# Sequence variants of an antibody Fv against a CheY-subfamily protein

The target is a bacterial protein of the CheY subfamily of response regulators. The site covered by the antibody Fv is mostly helical and presents a mix of aromatic, polar and charged side chains.

Target sequence: MYKVLVAEDSTVDAKYIESILKEGEYNIIFAKDGEETENLLKNENFDLIILDVVMPKKNGFQICREIKKNDKTKNIPVILVTSKKEEADKFWGKMQGADEYITKPFEPIDLLVAIKKCLKK

Starting Fv: VH: QVQLQQSGPRLVRPSQTLSLTCAISGDSLTSPGALWSWIRQSPSRGLEWLGRTYFVSKFVNDYAVSVKSRITVNPDTSRNQFTLQLNSVTPEDTALYYCARQYGTQEDGGLGFDYWGQGTLVTVSS VL: QSALTQPASVSGSPGQSITISCTGTSSDIGGWDDVSWYQQHPDKAPKVLLYEVSRRASGVSSRFSGSKSGNTASLTISGLQAEDQADYHCSSLGDNFLLVFGGGTKLTVL

Modelled complex:
């Protein structure tokens, strides 16, 4: 069973992600803002991080960079999920070290494929 | 070897448009990981980043908030050049203008300005 | 007003070490490792010394080193030499991946 951090401030989007992952072998921990996300990363271990870019307190690009620079967390796959869908946004996401980048709205298969790519290693 | 060669008028009247060109040799405007910027320098403000253009699947422009309403950076792939246009200039726009390349990749993340043009002192005066 | 704060001037004697600070916020220096330092001699374009906080550009002496702690980045010049007399500028990535510069520091070698 994989432990997954889902950082998402929208209740609707968080429930959507939860409903997609319910059918799999995932233990999901939710965070509603960037500060809560950072605290969870300090105190717990995760196999995968699903991270909304647009969140209160600290944005997902900054958190992704911090994850990838920290020896404890740098090997944890990060999937960015965001309404920012321009090619430049994907470019900057990759520059921060994101393993996958998904634009909203997305289909369940888009997230499940990204998760499988990240956890296959 | 990458070289950036600047050209354009050195005197511009208030309310007119400042226009400068940066010609690139030894690299391409569309090179992956390259970002092409305009930067100005004045005694009162030091170095000030103005904006950039870079190619992903098409050209993208980003502009500093302070000039966003007046600035355009135009890439020209046929001449391998990019231009600065700054509209409605005032004497406060008098500065030494530079073009510069910023380079970074996913692997090293470096985004320093490694090549600079020679600089163009533009005076905004009646 | 520059987004990053540098001391206006610093001075040192040949052979000594000096440090130039560059202070920002959690939105720039505190949030990103894309911090660069530039040396500028009179009537010359800036020349990159360091990028990514501490990585030396090609051909830059190991006398130049960089670090950061919290919202403050630092450039250290050891074994100070007369040719080090110049202006020094810092830059950082900021909000929306826009760039910001410090106000510059004049280094005098006494």
């Amino acid at each position: 069973m994989y432990k997954v951090l889902v950082a998402e401030d929208s209740t609707v989007d968080a429930k959507y992600i939860e409903s997609i992952l319910k059918e799999g072998e995932y233990n999901i921990i939710f965070a509603k803002d960037g500060e809560e996300t950072e605290n969870l990363l300090k105190n717990e271990n995760f196999d995968l991080i699903i991270l909304d870019v647009v969140m209160p307190k600290k944005n997902g690009f900054q958190i992704c960079r911090e994850i990838k620079k920290n020896d404890k967390t740098k090997n944890i796959p990060v999937i960015l999920v965001t309404s920012k869908k321009e090619e430049a946004d994907k470019f900057w996401g990759k520059m921060q070290g994101a393993d996958e980048y998904i634009t909203k709205p997305f289909e369940p298969i888009d997230l499940l494929v990204a998760i499988k790519k990240c956890l296959k290693k | 070897q990458v070289q950036l060669q600047q050209s354009g008028p050195r005197l511009v009247r208030p309310s007119q448009t400042l226009s400068l060109t940066c010609a690139i040799s030894g690299d391409s405007l569309t090179s992956p990981g390259a970002l092409w910027s305009w930067i100005r320098q004045s005694p009162s403000r030091g170095l000030e980043w103005l904006g950039r253009t870079y190619f992903v699947s098409k050209f993208v422009n980003d502009y500093a908030v302070s000039v966003k309403s007046r600035i355009t950076v135009n890439p020209d792939t046929s001449r391998n050049q990019f231009t600065l246009q700054l509209n409605s200039v005032t004497p406060e726009d008098t500065a030494l203008y530079y073009c510069a390349r910023q380079y970074g990749t996913q692997e090293d993340g470096g985004l320093g300005f490694d090549y600079w043009g020679q600089g163009t002192l533009v005076t905004v005066s009646s | 007003q520059s987004a990053l704060t540098q001391p206006a001037s610093v001075s040192g004697s040949p052979g000594q070490s000096i440090t130039i600070s560059c202070t920002g916020t959690s939105s720039d220096i505190g949030g990103w490792d894309d911090v660069s330092w530039y040396q500028q001699h009179p009537d010359k374009a800036p020349k990159v010394l360091l990028y990514e906080v501490s990585r030396r550009a090609s051909g830059v002496s190991s006398r130049f080193s960089g670090s950061k702690s919290g919202n403050t980045a630092s450039l250290t010049i050891s074994g100070l030499q007369a040719e080090d007399q110049a202006d020094y500028h810092c830059s950082s990535l900021g909000d929306n991946f826009l760039l910001v510069f410090g106000g510059g520091t004049k280094l005098t070698v006494l």

Numbering runs sequentially along each chain and follows no antibody scheme. Binder residues are labelled VH or VL. All structures and binding outcomes here are in silico predictions, not measurements.

In the starting model, VH Leu35, Arg52, Tyr54, Val56, Val60 and Leu111 gather around target Ala88, Phe91, Trp92 and Met95. VL Trp32 and Phe97 cover target Phe61 and Gln96, while VL Asp34 and Glu52 pair with target Arg65 and Lys69, respectively.

## 1. VH Y54L

The VH Y54L variant is predicted to lose affinity for the target. In CDR-H2, VH Tyr54 lies against target Phe91 and hydrogen bonds to target Trp92. With leucine, the Fv cannot be placed reliably, so its new contacts are unknown. Leucine is hydrophobic but has neither a flat ring nor a hydroxyl, which may explain the loss. The starting design stays.

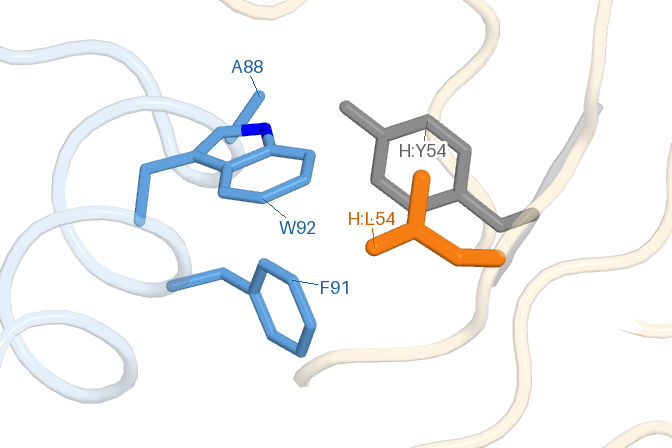
VH Y54L beside target Ala88, Phe91 and Trp92, with the old side chain in gray, the new one in orange and target residues in blue. In every panel, a dashed line is a polar contact in that particular model; the discussion ignores those that don't recur across predictions.

## 2. VH G112N

If VH G112N is tested, it is expected to come out ahead of the starting design. Neither glycine nor asparagine keeps a lasting hold on the target from this CDR-H3 position, but contacts appear elsewhere. VH Gln106 hydrogen bonds to the backbone of target Lys94, the VL Gly31 backbone bonds to target Gln62, and VL Asp34 settles against target Arg65.

The benefit is probably indirect, with a less flexible residue favoring a loop shape that fits the site. This variant becomes the best design so far.

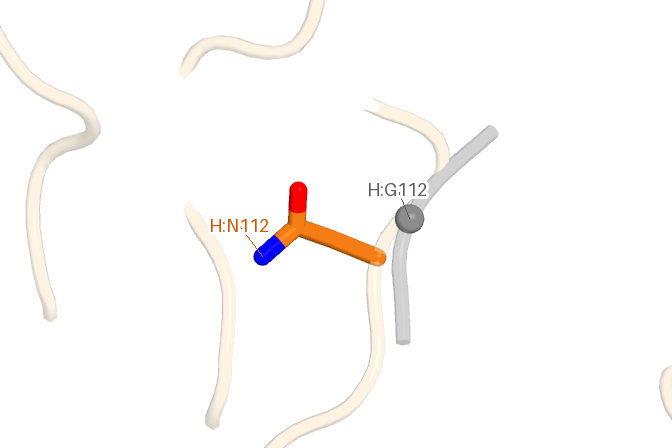
VH G112N, with no target residue near enough to be drawn.

## 3. VL L99M

In this binder, VL L99M leaves predicted binding about the same. Both side chains are hydrophobic, and neither consistently reaches the target from CDR-L3. Elsewhere, VH Gln106 gives up its contacts with target Lys94 and meets target Gly97, apparently at little net cost. The change is not kept.

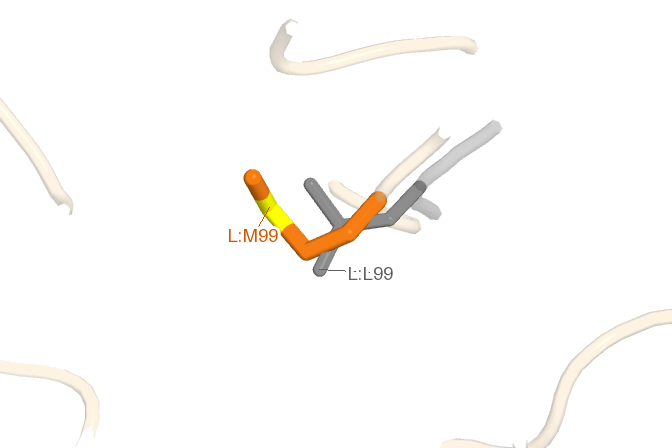
VL L99M, with no target residue within drawing range.

## 4. VH Y54Q

The VH Y54Q variant is one to drop, as it is predicted to bind far worse. In the best design so far, VH Tyr54 rests against target Phe91 and Trp92 and hydrogen bonds to the latter. The glutamine variant yields no dependable binding geometry. Neither leucine's hydrophobicity nor glutamine's capacity for hydrogen bonding replaces tyrosine, suggesting that this patch favors an aromatic ring, perhaps together with its hydroxyl.

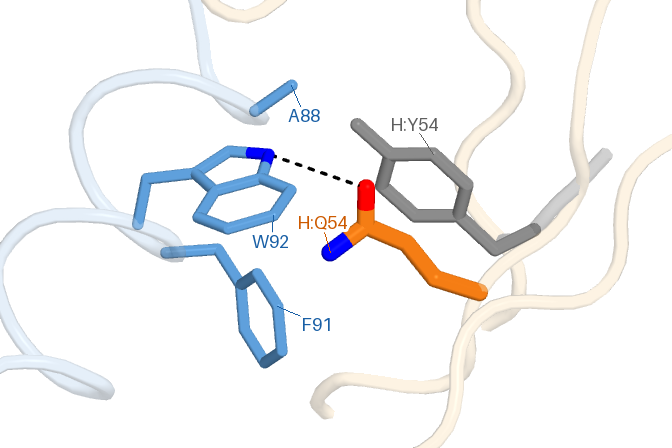
VH Y54Q beside target Ala88, Phe91 and Trp92.

## 5. VH V56A, VH G109A, VL S26D and VL F97S

With VH V56A and G109A plus VL S26D and F97S, the modelled binder appears to bind far less tightly. Beforehand, VH Val56 contacts target Glu87 and Phe91, the VH Gly109 backbone hydrogen bonds to target Arg65, and VL Ser26 grazes target Gln62. VL Phe97 spans target Phe61, Trp92 and Gln96.

The variant's position on the target is uncertain. Shrinking phenylalanine and valine removes nonpolar surface, a plausible cause, but the four effects cannot be separated. None of the changes is kept.

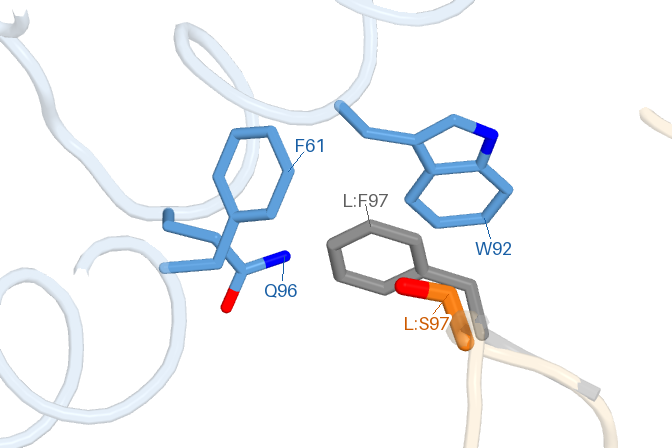
VL F97S near target Phe61, Trp92 and Gln96, with the variant overlaid on the earlier design's pose.

## 6. VL G31H

The VL G31H variant is expected to lose affinity. In CDR-L1, the backbone hydrogen bond from VL Gly31 to target Gln62 gives way to histidine resting against that residue. VH Ser57 and Lys58 pick up target Glu87, and VL Trp32 picks up target Gln96. However, packing is lost between VH Tyr54 and target Trp92, and between VL Asp34 and target Arg65.

Shifts in both chains suggest that the added bulk nudges the whole Fv into a poorer fit. Glycine stays.

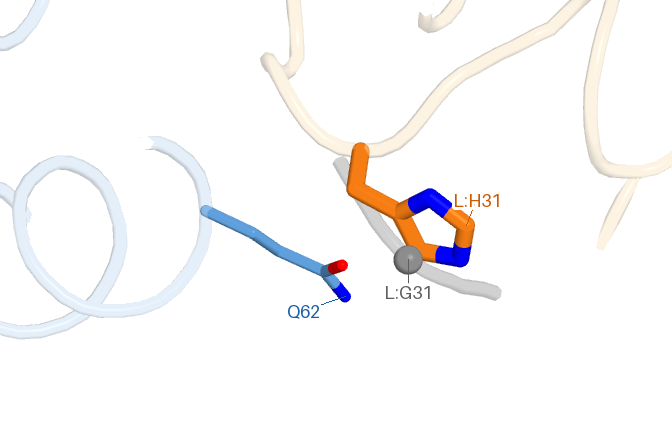
VL G31H beside target Gln62.

## 7. VH Q106I, VH L111K, VL D34N and VL E52Y

If VH Q106I and L111K are tested with VL D34N and E52Y, the prediction puts them far behind the best design so far. In that design, VH Gln106 hydrogen bonds to the target Lys94 backbone, and VH Leu111 sits against target Trp92 and Met95. VL Asp34 and Glu52 both form salt bridges with target Arg65, and the glutamate also reaches target Lys69.

No trustworthy complex emerges for the variant. It puts a charge at a hydrophobic contact, removes acids facing basic residues and loses a polar CDR-H3 side chain. Any of these could contribute, and the set is discarded.

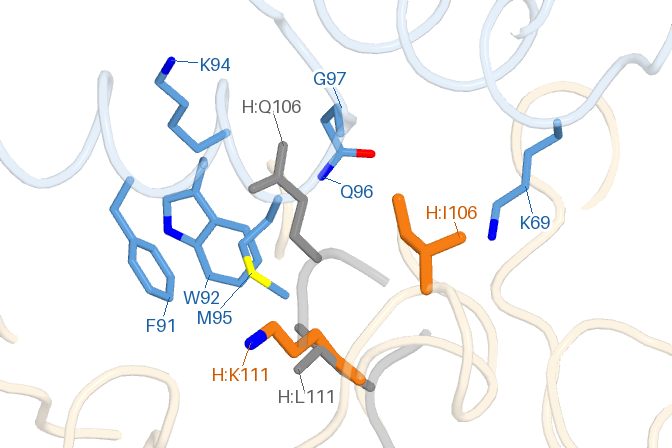
VH Q106I and L111K overlaid on the earlier design's pose, near target residues including Trp92, Lys94 and Met95.

## 8. VH G104L, VH G109L, VL D33K and VL F97P

In this binder, VH G104L and G109L with VL D33K and F97P sharply reduce predicted binding. Before the changes, VH Gly104 skims target Met95 and VL Asp33 skims target Arg65. VH Gly109 makes its backbone bond to that arginine, and VL Phe97 covers target Phe61, Trp92 and Gln96.

The new arrangement is too uncertain to read. Leucines might crowd CDR-H3, lysine might repel target Arg65, and proline removes an aromatic ring while constraining CDR-L3. No single cause is isolated, and nothing is carried forward.

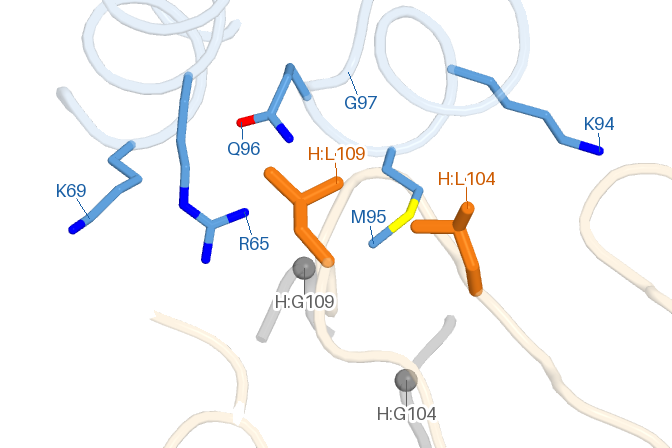
VH G109L and G104L near target residues including Arg65, Lys69, Met95 and Gln96.

## 9. VL D34S

The VL D34S variant brings no clear gain or loss in predicted binding. VL Asp34 lies along target Arg65 and forms a salt bridge with it, whereas serine makes only glancing contact. The bond from VH Gln106 to the target Lys94 backbone also disappears. This salt bridge seems dispensable, possibly because VL Glu52 also pairs with the arginine. Aspartate is retained.

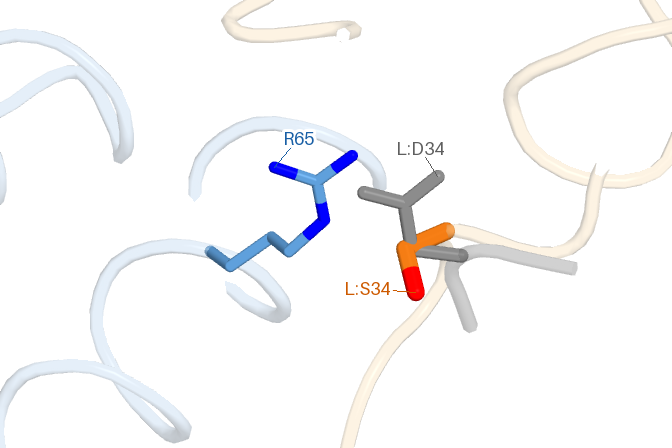
VL D34S beside target Arg65.

## 10. VH G109Q

With VH G109Q, the binder appears in the model to bind about as tightly. Glycine's backbone bond to target Arg65 is lost, while glutamine hydrogen bonds to the target Met95 backbone and lies against target Met95 and Gln96. VL Glu52 also loses its salt bridge to target Arg65. The position evidently has room for a side chain, but gains and losses seem to cancel. Glycine stays.

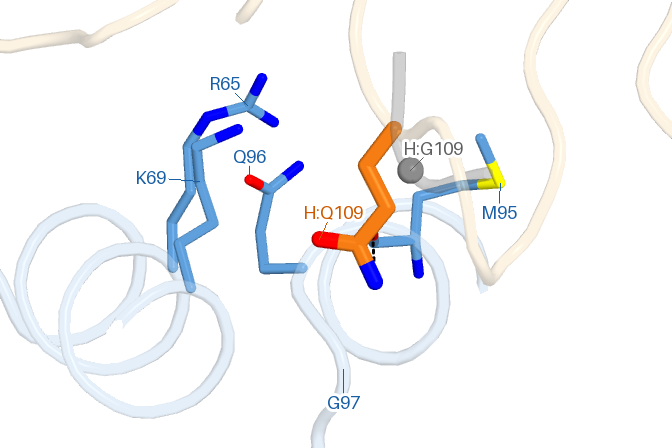
VH G109Q near target Arg65, Lys69, Met95, Gln96 and Gly97.

## 11. VL E52D

The VL E52D variant is predicted to gain a great deal of affinity. In CDR-L2, aspartate keeps the salt bridges that glutamate makes with target Arg65 and Lys69. VL Asp33 adds a backbone hydrogen bond to target Lys69, and VH Gln106 moves from target Lys94 to target Met95 and Gly97.

Aspartate carries the same charge on a side chain one methylene shorter, so it may draw neighboring loops closer to the target. This variant, which also carries VH G112N, becomes the best design so far.

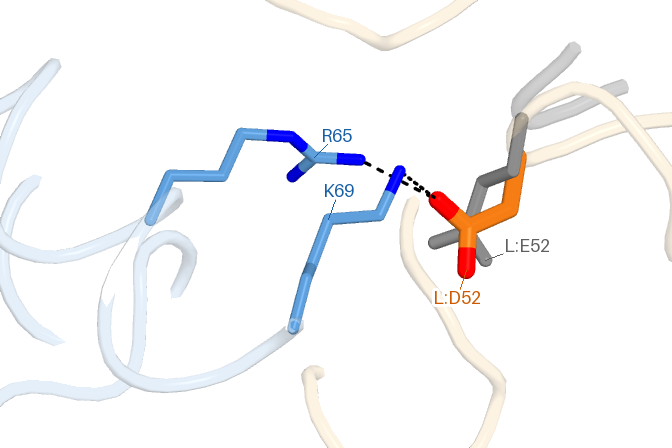
VL E52D beside target Arg65 and Lys69.

## 12. VL D34Y

If VL D34Y is tested, it is expected to come out roughly level with the best design so far. Tyrosine gives up aspartate's salt bridge to target Arg65, but lies against target Arg65 and Gln96 and hydrogen bonds to both. VL Asp33 takes over the salt bridge.

In exchange, VL Trp32 and Asp33 lose backbone bonds to target Arg65 and Lys69, respectively, and VH Leu35 leaves target Phe91. VL Arg55 also comes near the likewise positive target Lys69. The trade appears even, and the change is not kept.

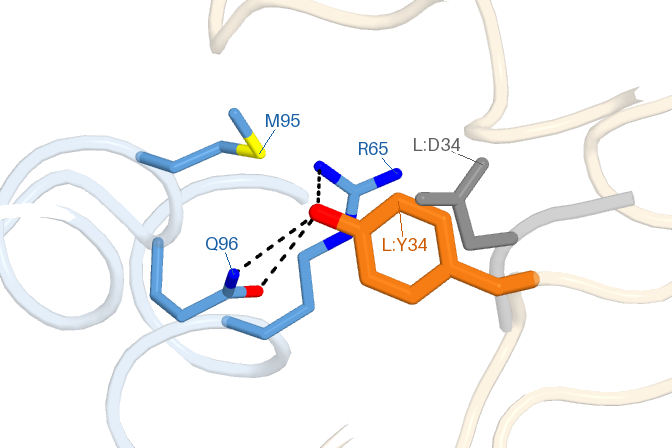
VL D34Y beside target Arg65, Met95 and Gln96.

## 13. VH P32E, VL D34Y, VL D52E and VL L99M

In this binder, VH P32E with VL D34Y, D52E and L99M boosts predicted binding. VL Tyr34 again engages target Arg65 and Gln96, with VL Asp33 supplying the salt bridge. VL Glu52, like the aspartate it replaces, pairs with target Arg65 and Lys69. VH position 32 and VL position 99 make no persistent target contact before or after.

VL Trp32 gains contact with target Gln96 but loses its backbone bond to target Arg65. Also lost are the VL Gly31 bond to target Gln62 and the VH Leu35 contact with target Phe91.

The contacts do not readily explain the gain. VL D34Y and L99M are each about neutral alone, and VL D52E reverses a favorable change. VH P32E is never tried alone, so its effect cannot be separated from that of the combination. All four changes are carried forward.

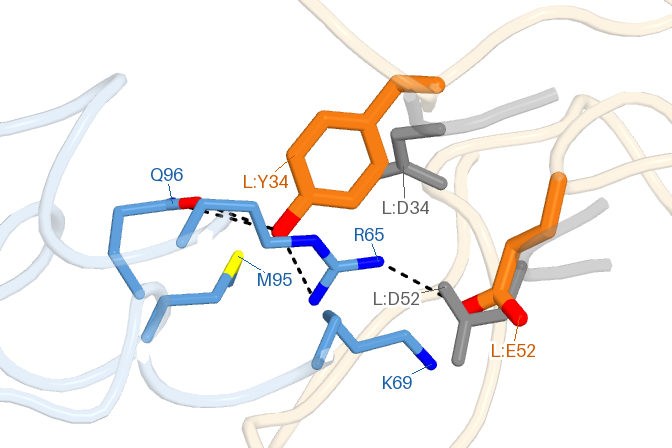
VL D34Y and D52E near target Arg65, Lys69, Met95 and Gln96.

## 14. VH Q106D, VL W32Y, VL Y34E and VL R55K

The variant combining VH Q106D with VL W32Y, Y34E and R55K is dropped, with far weaker predicted binding. VH Gln106 rests on target Met95 and Gly97, whereas aspartate only brushes target Lys94 and Met95. VL Tyr32 keeps tryptophan's contacts with target Phe61, Gln62 and Gln96 but misses Arg65. VL Glu34 forms a salt bridge with target Arg65, giving up tyrosine's hydrogen bonds and its reach to target Gln96. VL Lys55 still holds a positive charge near target Lys69.

VL Asp33 and Glu52 also lose their bridges to target Arg65, and VH Tyr54 loses packing against target Trp92, although VL Phe97 gains target Gln96. Smaller side chains and acids competing for one arginine may both contribute, but no change can be singled out.

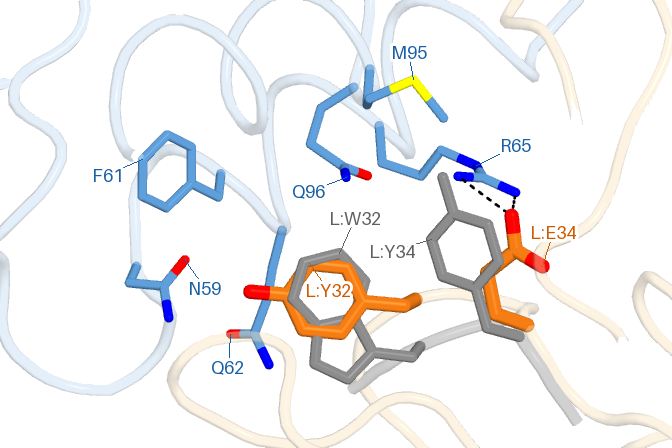
VL W32Y and Y34E near target residues including Phe61, Gln62, Arg65 and Gln96.

## The final design and what the target favors

Variant 13 is the best overall, with a confidently modelled interface and far better predicted binding than the start. Its net changes are VH P32E, VH G112N, VL D34Y and VL L99M.

Final Fv: VH: QVQLQQSGPRLVRPSQTLSLTCAISGDSLTSEGALWSWIRQSPSRGLEWLGRTYFVSKFVNDYAVSVKSRITVNPDTSRNQFTLQLNSVTPEDTALYYCARQYGTQEDGGLNFDYWGQGTLVTVSS VL: QSALTQPASVSGSPGQSITISCTGTSSDIGGWDYVSWYQQHPDKAPKVLLYEVSRRASGVSSRFSGSKSGNTASLTISGLQAEDQADYHCSSLGDNFLMVFGGGTKLTVL

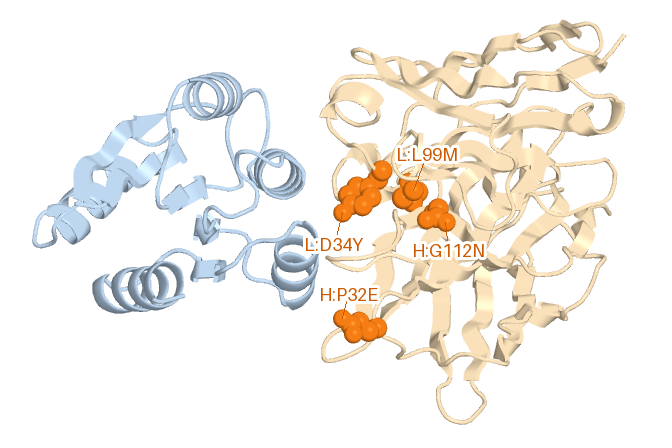
The final complex, with the target in pale blue, the binder in pale orange and side chains that differ from the start as orange spheres.

The predictions favor aromatic and hydrophobic cover over target Phe61, Phe91, Trp92 and Met95. The clearest preference is for tyrosine at VH 54. VH Val56 and Leu111 and VL Trp32 and Phe97 also carry this surface, though they are only changed in groups.

Target Arg65 and Lys69 favor an acid at VL 52. Aspartate does far better in the direct comparison, yet glutamate serves in the final combination. VL 34 accepts aspartate, serine or tyrosine with other acids nearby. Within the loops, the predictions prefer asparagine to glycine at VH 112, despite its lack of steady contact, and glycine to histidine at VL 31.

They argue against leucine or glutamine at VH 54 and, less specifically, against combinations that remove the VL Phe97 ring, put a charge at VH 111 while stripping acids from the basic patch, or shrink VL Trp32 and Tyr34 together.